User: How does this starting nanobody sit on its target, cytochrome b-c1 complex subunit 6 from Tylenchoidea?

Target: MSEKKYEEGVDPITFFREQCALEKKAINLKEILETCNERVRANPDSGESCHMEMTDYVHFLDHCAMPKAFKHLK

Nanobody: EVQLVESGGGLVQPGRSLTLSCAASGSSFSIYAYGWYRQAPGKQRELVAAIVDGEGESADSVKGRFTISRDNAKNSIYLQMNSLRPEDTALYYCARFGPFIGELDYWGQGTQVTVSS

The two are predicted to dock like this:
Amino acid sequence: MSEKKYEEGVDPITFFREQCALEKKAINLKEILETCNERVRANPDSGESCHMEMTDYVHFLDHCAMPKAFKHLK
Amino acid sequence: EVQLVESGGGLVQPGRSLTLSCAASGSSFSIYAYGWYRQAPGKQRELVAAIVDGEGESADSVKGRFTISRDNAKNSIYLQMNSLRPEDTALYYCARFGPFIGELDYWGQGTQVTVSS
Repeated sequence: MSEKKYEEGVDPITFFREQCALEKKAINLKEILETCNERVRANPDSGESCHMEMTDYVHFLDHCAMPKAFKHLK
Repeated sequence: EVQLVESGGGLVQPGRSLTLSCAASGSSFSIYAYGWYRQAPGKQRELVAAIVDGEGESADSVKGRFTISRDNAKNSIYLQMNSLRPEDTALYYCARFGPFIGELDYWGQGTQVTVSS
């Protein structure tokens, strides 16, 4: 995993969301979401949705990223 | 399928206040983070404030003057702008940060704020 330093001129929200997406927990949550998406695609009549998996991913990503990005709001 | 519509901009004198509103359509309004950006002519777009859940923060350049808030019942995000200065003149955009990284972020069309004598 490459750890990049924040550089002025870059949107801090975008930067830290990219960094947080590389964390082990984010990778796991994204795999769970992708596995759910594959299952739903394979069985479209099941009635299953992946909204909870999406919610878990977005929640982690933004709660990881926003406190870091707020330190760089100029 | 999200649409963001900003409103509340206008021409105001220095020292006055404006409230910008952003109406969001689509589902799951409450799970996403939102931000206000602005872009002045000839300058790069800059983040002004962002909110996650009920916790918002403003950029240092506007801290103490601008406050972001949200109302989940109305699917709306607000920017309260006090003590406006000519350098606040810009096109102000509301943004929702999407679930996927990169160009999946959603933006409104913008609302113009002009602060001039």

Expert: It lies mostly against helices. Numbering each chain sequentially, CDR1 meets target Thr55, Val58 and Asp62; CDR2 covers His63, Met66 and Phe70; and CDR3 reaches Ile13, Arg17 and Met54. The framework touches target Asp11 and the C-terminus. All structures and binding effects here are computed, not measured.

User: Binder Asp53 hydrogen-bonds to target His63, Phe97 contacts Ile13, Arg17 and Met66, and Pro99 meets Met54. Which way does binding move with Asp53→Glu, Phe97→Tyr and Pro99→Ala?

Expert: Predicted binding stays flat, so the start remains the current lead. Glu53 adds a hydrogen bond to target His59 and Tyr97 keeps the same neighbours, while Ala99 makes only faint contact. Gains and losses may cancel.

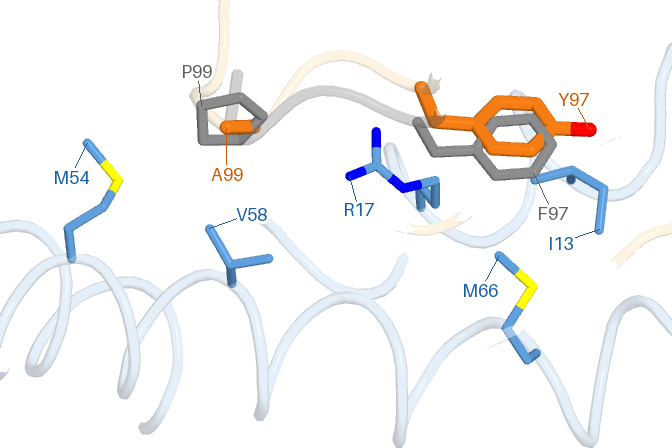
Phe97→Tyr and Pro99→Ala near target Arg17, Met54 and Met66, with old side chains gray, new ones orange and target residues blue. Dashes in these pictures mark polar contacts in a single prediction; only those that persist from model to model count as bonds in the text.

User: Binder Ile31 touches target Thr55, Tyr32 touches Val58, and Gly98's backbone bonds to Arg17. Are Ile31→Val, Tyr32→Asn and Gly98→Ile together beneficial, detrimental or neutral?

Expert: Strongly detrimental, by prediction. The nanobody cannot be placed reliably. Replacing the flexible glycine might distort CDR3, but no single change can be blamed.

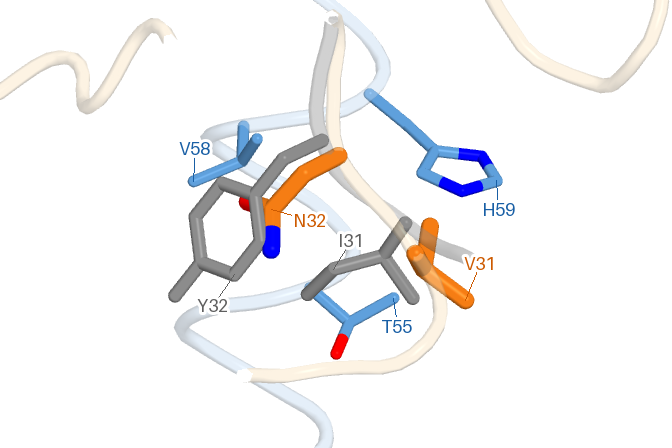
Ile31→Val and Tyr32→Asn near target Thr55, Val58 and His59.

User: Binder Tyr32 meets target Val58, Glu57 meets Phe70, and Ala59 meets Leu73 and Lys74. Are Tyr32→Ile, Glu57→Met and Ala59→Asp likely to be harmful?

Expert: No, they are predicted to be neutral and are not kept. Met57 spreads across target Met66, Pro67 and Phe70, perhaps offsetting lost contact at binder position 32 and lost framework hydrogen bonds to the target's tail.

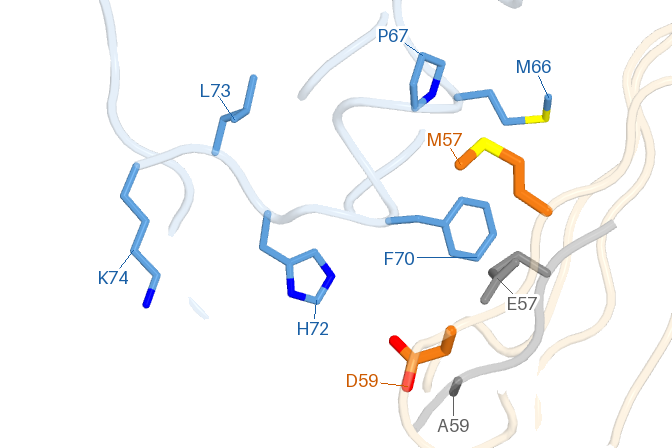
Glu57→Met and Ala59→Asp near target Met66, Pro67, Phe70 and Leu73.

User: Binder Ile31 still rests on target Thr55, Glu57 on Phe70, and Phe97 on Ile13, Arg17 and Met66. Should a variant with Ile31→Val, Glu57→Tyr and Phe97→Tyr bind worse?

Expert: No, it is predicted to bind better and becomes the current lead. Val31 adds target Val58, binder Tyr57 covers Met66, Pro67 and Phe70, and Tyr97 keeps its partners. Covering that nonpolar patch plausibly helps, though the changes share the credit.

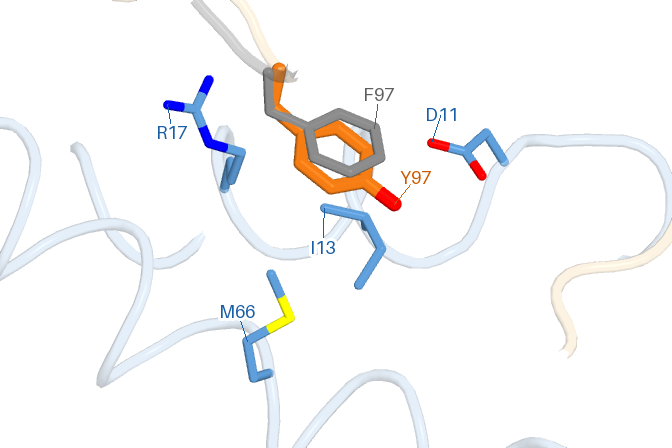
Phe97→Tyr near target Asp11, Ile13, Arg17 and Met66.

User: Binder Asp53 bonds to target His63, and binder Tyr57 covers that patch. Do Asp53→Leu and Tyr57→Ala undermine the current lead?

Expert: Yes, predicted binding weakens. Leu53 touches target His59 but has no polar group for His63, and Ala57 reaches only Phe70. Either loss could matter.

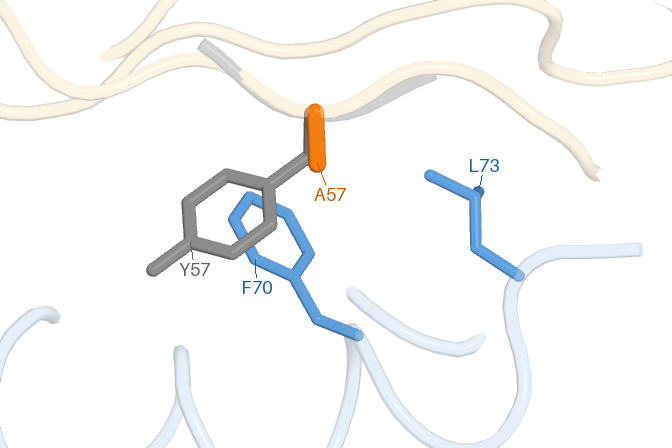
Tyr57→Ala near target Phe70 and Leu73, with the old binder overlaid on the new pose.

User: Binder Gly102 has no consistent target contact. Is Gly102→Ser expected to increase affinity?

Expert: No change is expected, so glycine stays. Serine only grazes target Thr14, probably too lightly to matter.

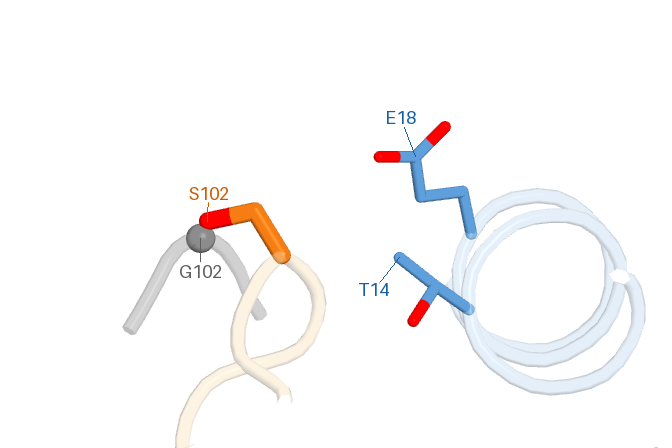
Gly102→Ser near target Thr14 and Glu18.

User: Binder Tyr57 lies on target Met66, Pro67 and Phe70. Where does binding move with Tyr57→Arg?

Expert: Nowhere in the predictions, and tyrosine stays. Arginine covers the same residues, suggesting that its long side chain can stand in for a ring.

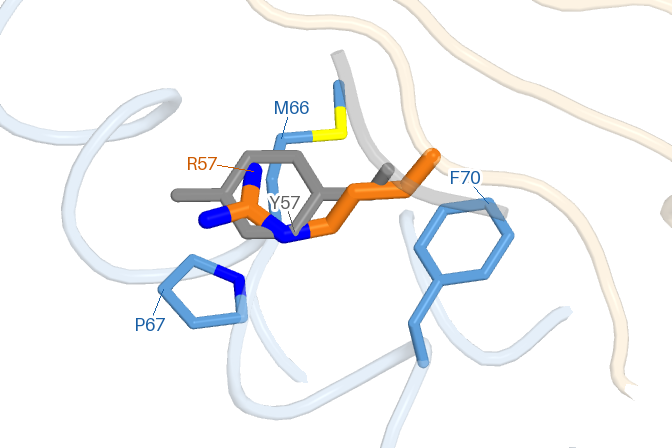
Tyr57→Arg near target Met66, Pro67 and Phe70.

User: Binder Asp53 touches and hydrogen-bonds to target His63. Is Asp53→Glu alone beneficial, detrimental or neutral?

Expert: Beneficial, as modelled, and it is carried forward. Glu53 bonds to both target His59 and His63. The extra methylene probably lets the carboxylate bridge histidines a helical turn apart.

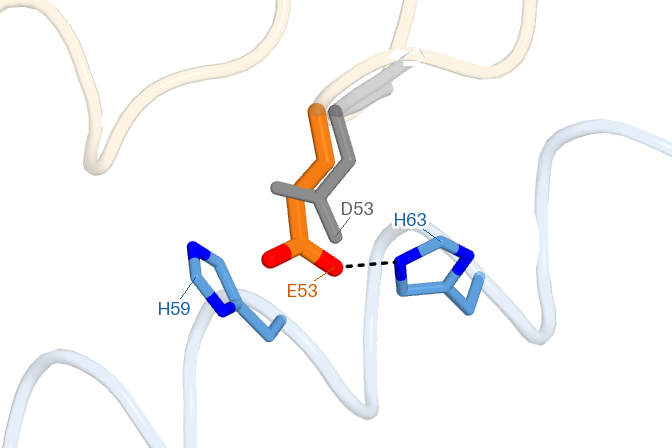
Asp53→Glu near target His59 and His63.

User: Binder Val31 contacts target Thr55, Val58 and His59, Ser58 brushes Phe70, and Pro99 skims Met54 and its surroundings. Are Val31→Ile, Ser58→Tyr and Pro99→Val likely to hurt?

Expert: No, the prediction is neutral, and the current lead stands. Ile31 and Val99 both meet target Met54, while Tyr58 remains peripheral. Glu53 loses its bond to target His59, possibly cancelling the added packing.

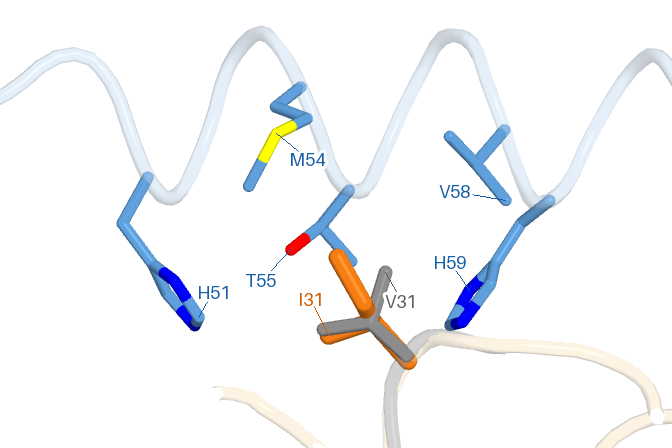
Val31→Ile near target Met54, Thr55, Val58 and His59.

User: Binder Asp105 only grazes target Thr14. Should the Asp105→Pro variant bind worse than the current lead?

Expert: No, it is expected to bind better and takes over. Pro105 merely brushes target Asp11 and Thr14, so its contacts do not explain the gain. It might stiffen the loop or remove an unfavorable charge near target Asp11.

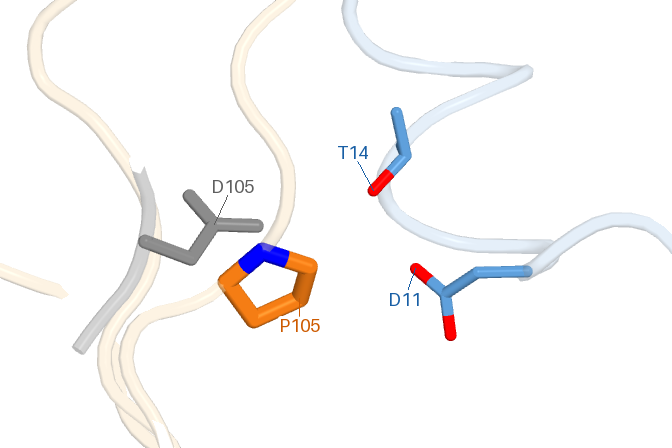
Asp105→Pro near target Asp11 and Thr14.

User: Binder Ala33 sits against target Asp62, and Glu103 skims Thr14. Do Ala33→Tyr and Glu103→Leu undermine the current lead?

Expert: Yes, severely, according to the prediction. Leu103 stays marginal. Tyr33 reaches target Val58 and bonds to His59, but binder Val31 loses its hold on both. The ring may crowd CDR1, although this pair does not isolate it.

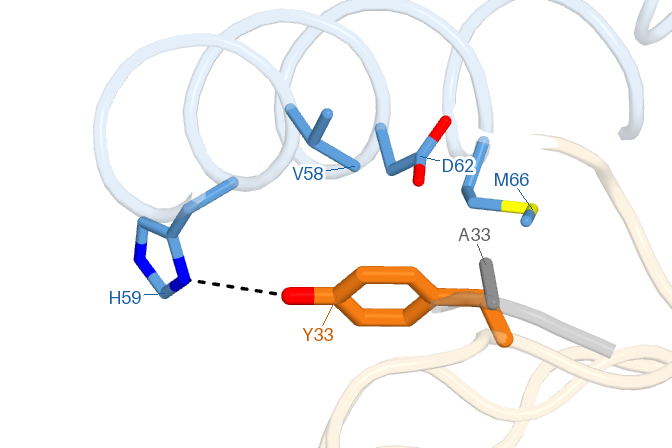
Ala33→Tyr near target Val58, His59 and Asp62.

User: Binder Glu53 bridges target His59 and His63. Is Glu53→Asn expected to increase affinity?

Expert: No, a decrease is expected. Asn53 loses both hydrogen bonds and hardly reaches target His63. A shorter, neutral side chain seems unable to hold the pair.

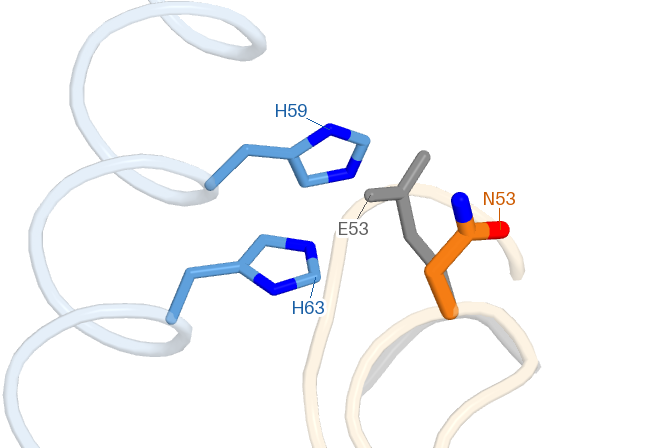
Glu53→Asn near target His59 and His63.

User: Binder Ala33 touches target Asp62, and Ile101 touches Glu18 and Ala21. Which way does binding go with Ala33→Gly and Ile101→Pro?

Expert: Upward in the predictions, and both changes are kept. Gly33's backbone bonds to target Asp62. Pro101 adds target Tyr57 and Leu61, while binder Phe100 gains target Lys30 and Tyr57. Proline may shape CDR3 to fit this surface.

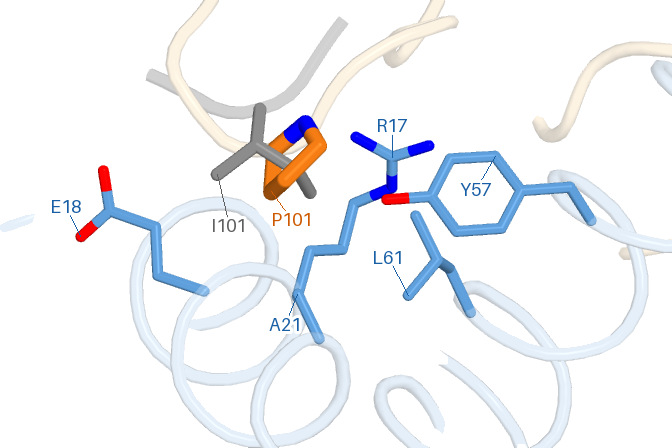
Ile101→Pro near target Glu18, Ala21, Tyr57 and Leu61.

User: Binder Val31 rests on target Thr55 and Val58, and Gly33 bonds to Asp62. Which label fits Val31→Ile with Gly33→Ala: beneficial, detrimental or neutral?

Expert: Neutral, as computed, so neither is adopted. Ile31 loses target Val58, and Ala33 trades the hydrogen bond for packing. This tolerance hints that Pro101 mattered more in the previous variant.

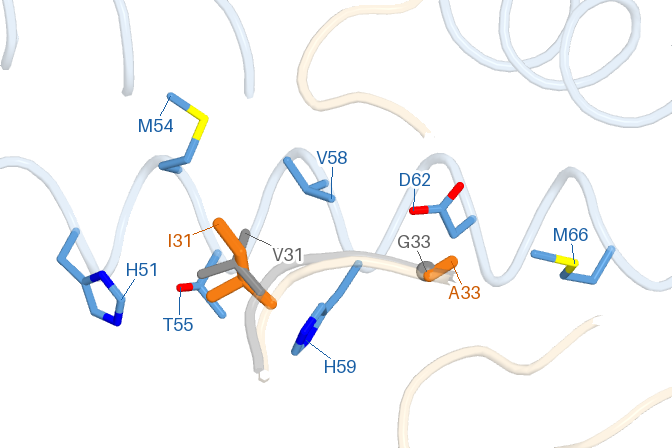
Val31→Ile and Gly33→Ala near target Thr55, Val58 and Asp62.

User: Binder Ala50 nestles against target Met66 and Phe70. Is Ala50→Lys likely to be harmful?

Expert: Yes, a large loss is predicted. Lys50 forms a salt bridge with target Asp62 but approaches positively charged Arg17. Binder Gly33 loses its bond to Asp62, and Tyr97 loses target Met66. Crowding and repulsion probably outweigh the new ion pair.

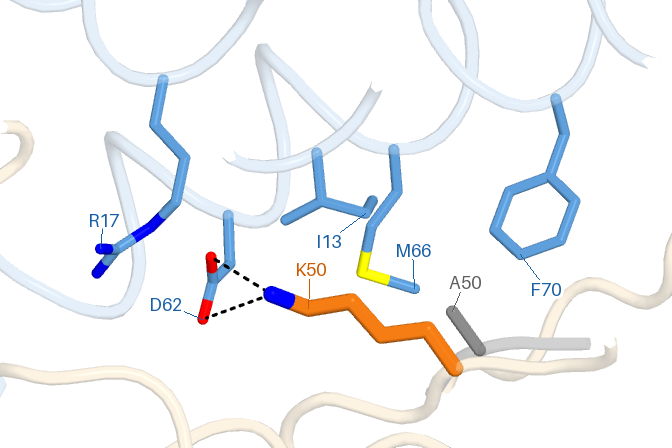
Ala50→Lys near target Arg17, Asp62, Met66 and Phe70.

User: Binder Gly33 bonds through its backbone to target Asp62. Should the Gly33→Tyr variant bind worse?

Expert: Yes, far worse in the prediction. Tyr33 bonds to target His59, but binder Ser30 and Val31 lose their backbone bonds to it. With tyrosine now tested alone, bulk here looks likely to displace CDR1.

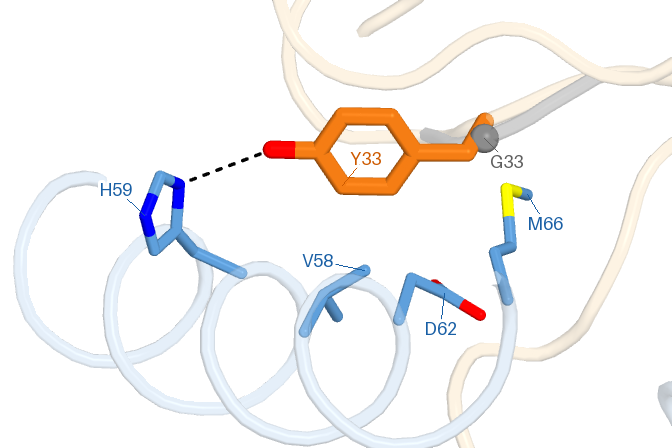
Gly33→Tyr near target Val58, His59 and Asp62.

User: Which design comes out best overall?

Expert: The one carrying Ile31→Val, Ala33→Gly, Asp53→Glu, Glu57→Tyr, Phe97→Tyr, Ile101→Pro and Asp105→Pro. It is predicted to bind far better than the start, with a confidently modelled interface.

Sequence: EVQLVESGGGLVQPGRSLTLSCAASGSSFSVYGYGWYRQAPGKQRELVAAIVEGEGYSADSVKGRFTISRDNAKNSIYLQMNSLRPEDTALYYCARYGPFPGELPYWGQGTQVTVSS

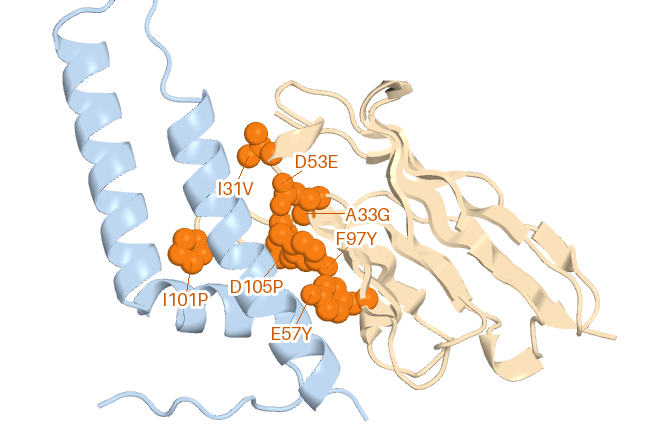
The whole final complex, with the target pale blue, the binder pale orange and side chains that differ from the start as orange spheres.

User: What does this target want from a binder?

Expert: The predictions favor glutamate at binder position 53 to bridge target His59 and His63, and proline at 105; each helps as a single change. They also favor a large side chain at 57, tyrosine or arginine, over target Met66, Pro67 and Phe70. Binder Pro101, against target Ala21, Tyr57 and Leu61, has support only in combination, as do Val31 on target Thr55 and Val58, and Tyr97 on target Ile13, Arg17 and Met66.

Binder positions 33 and 50 fare best small: glycine or alanine at 33, alanine at 50. The predictions argue against asparagine at 53, tyrosine at 33 and lysine at 50. The latter two make new contacts of their own while costing their neighbours existing ones.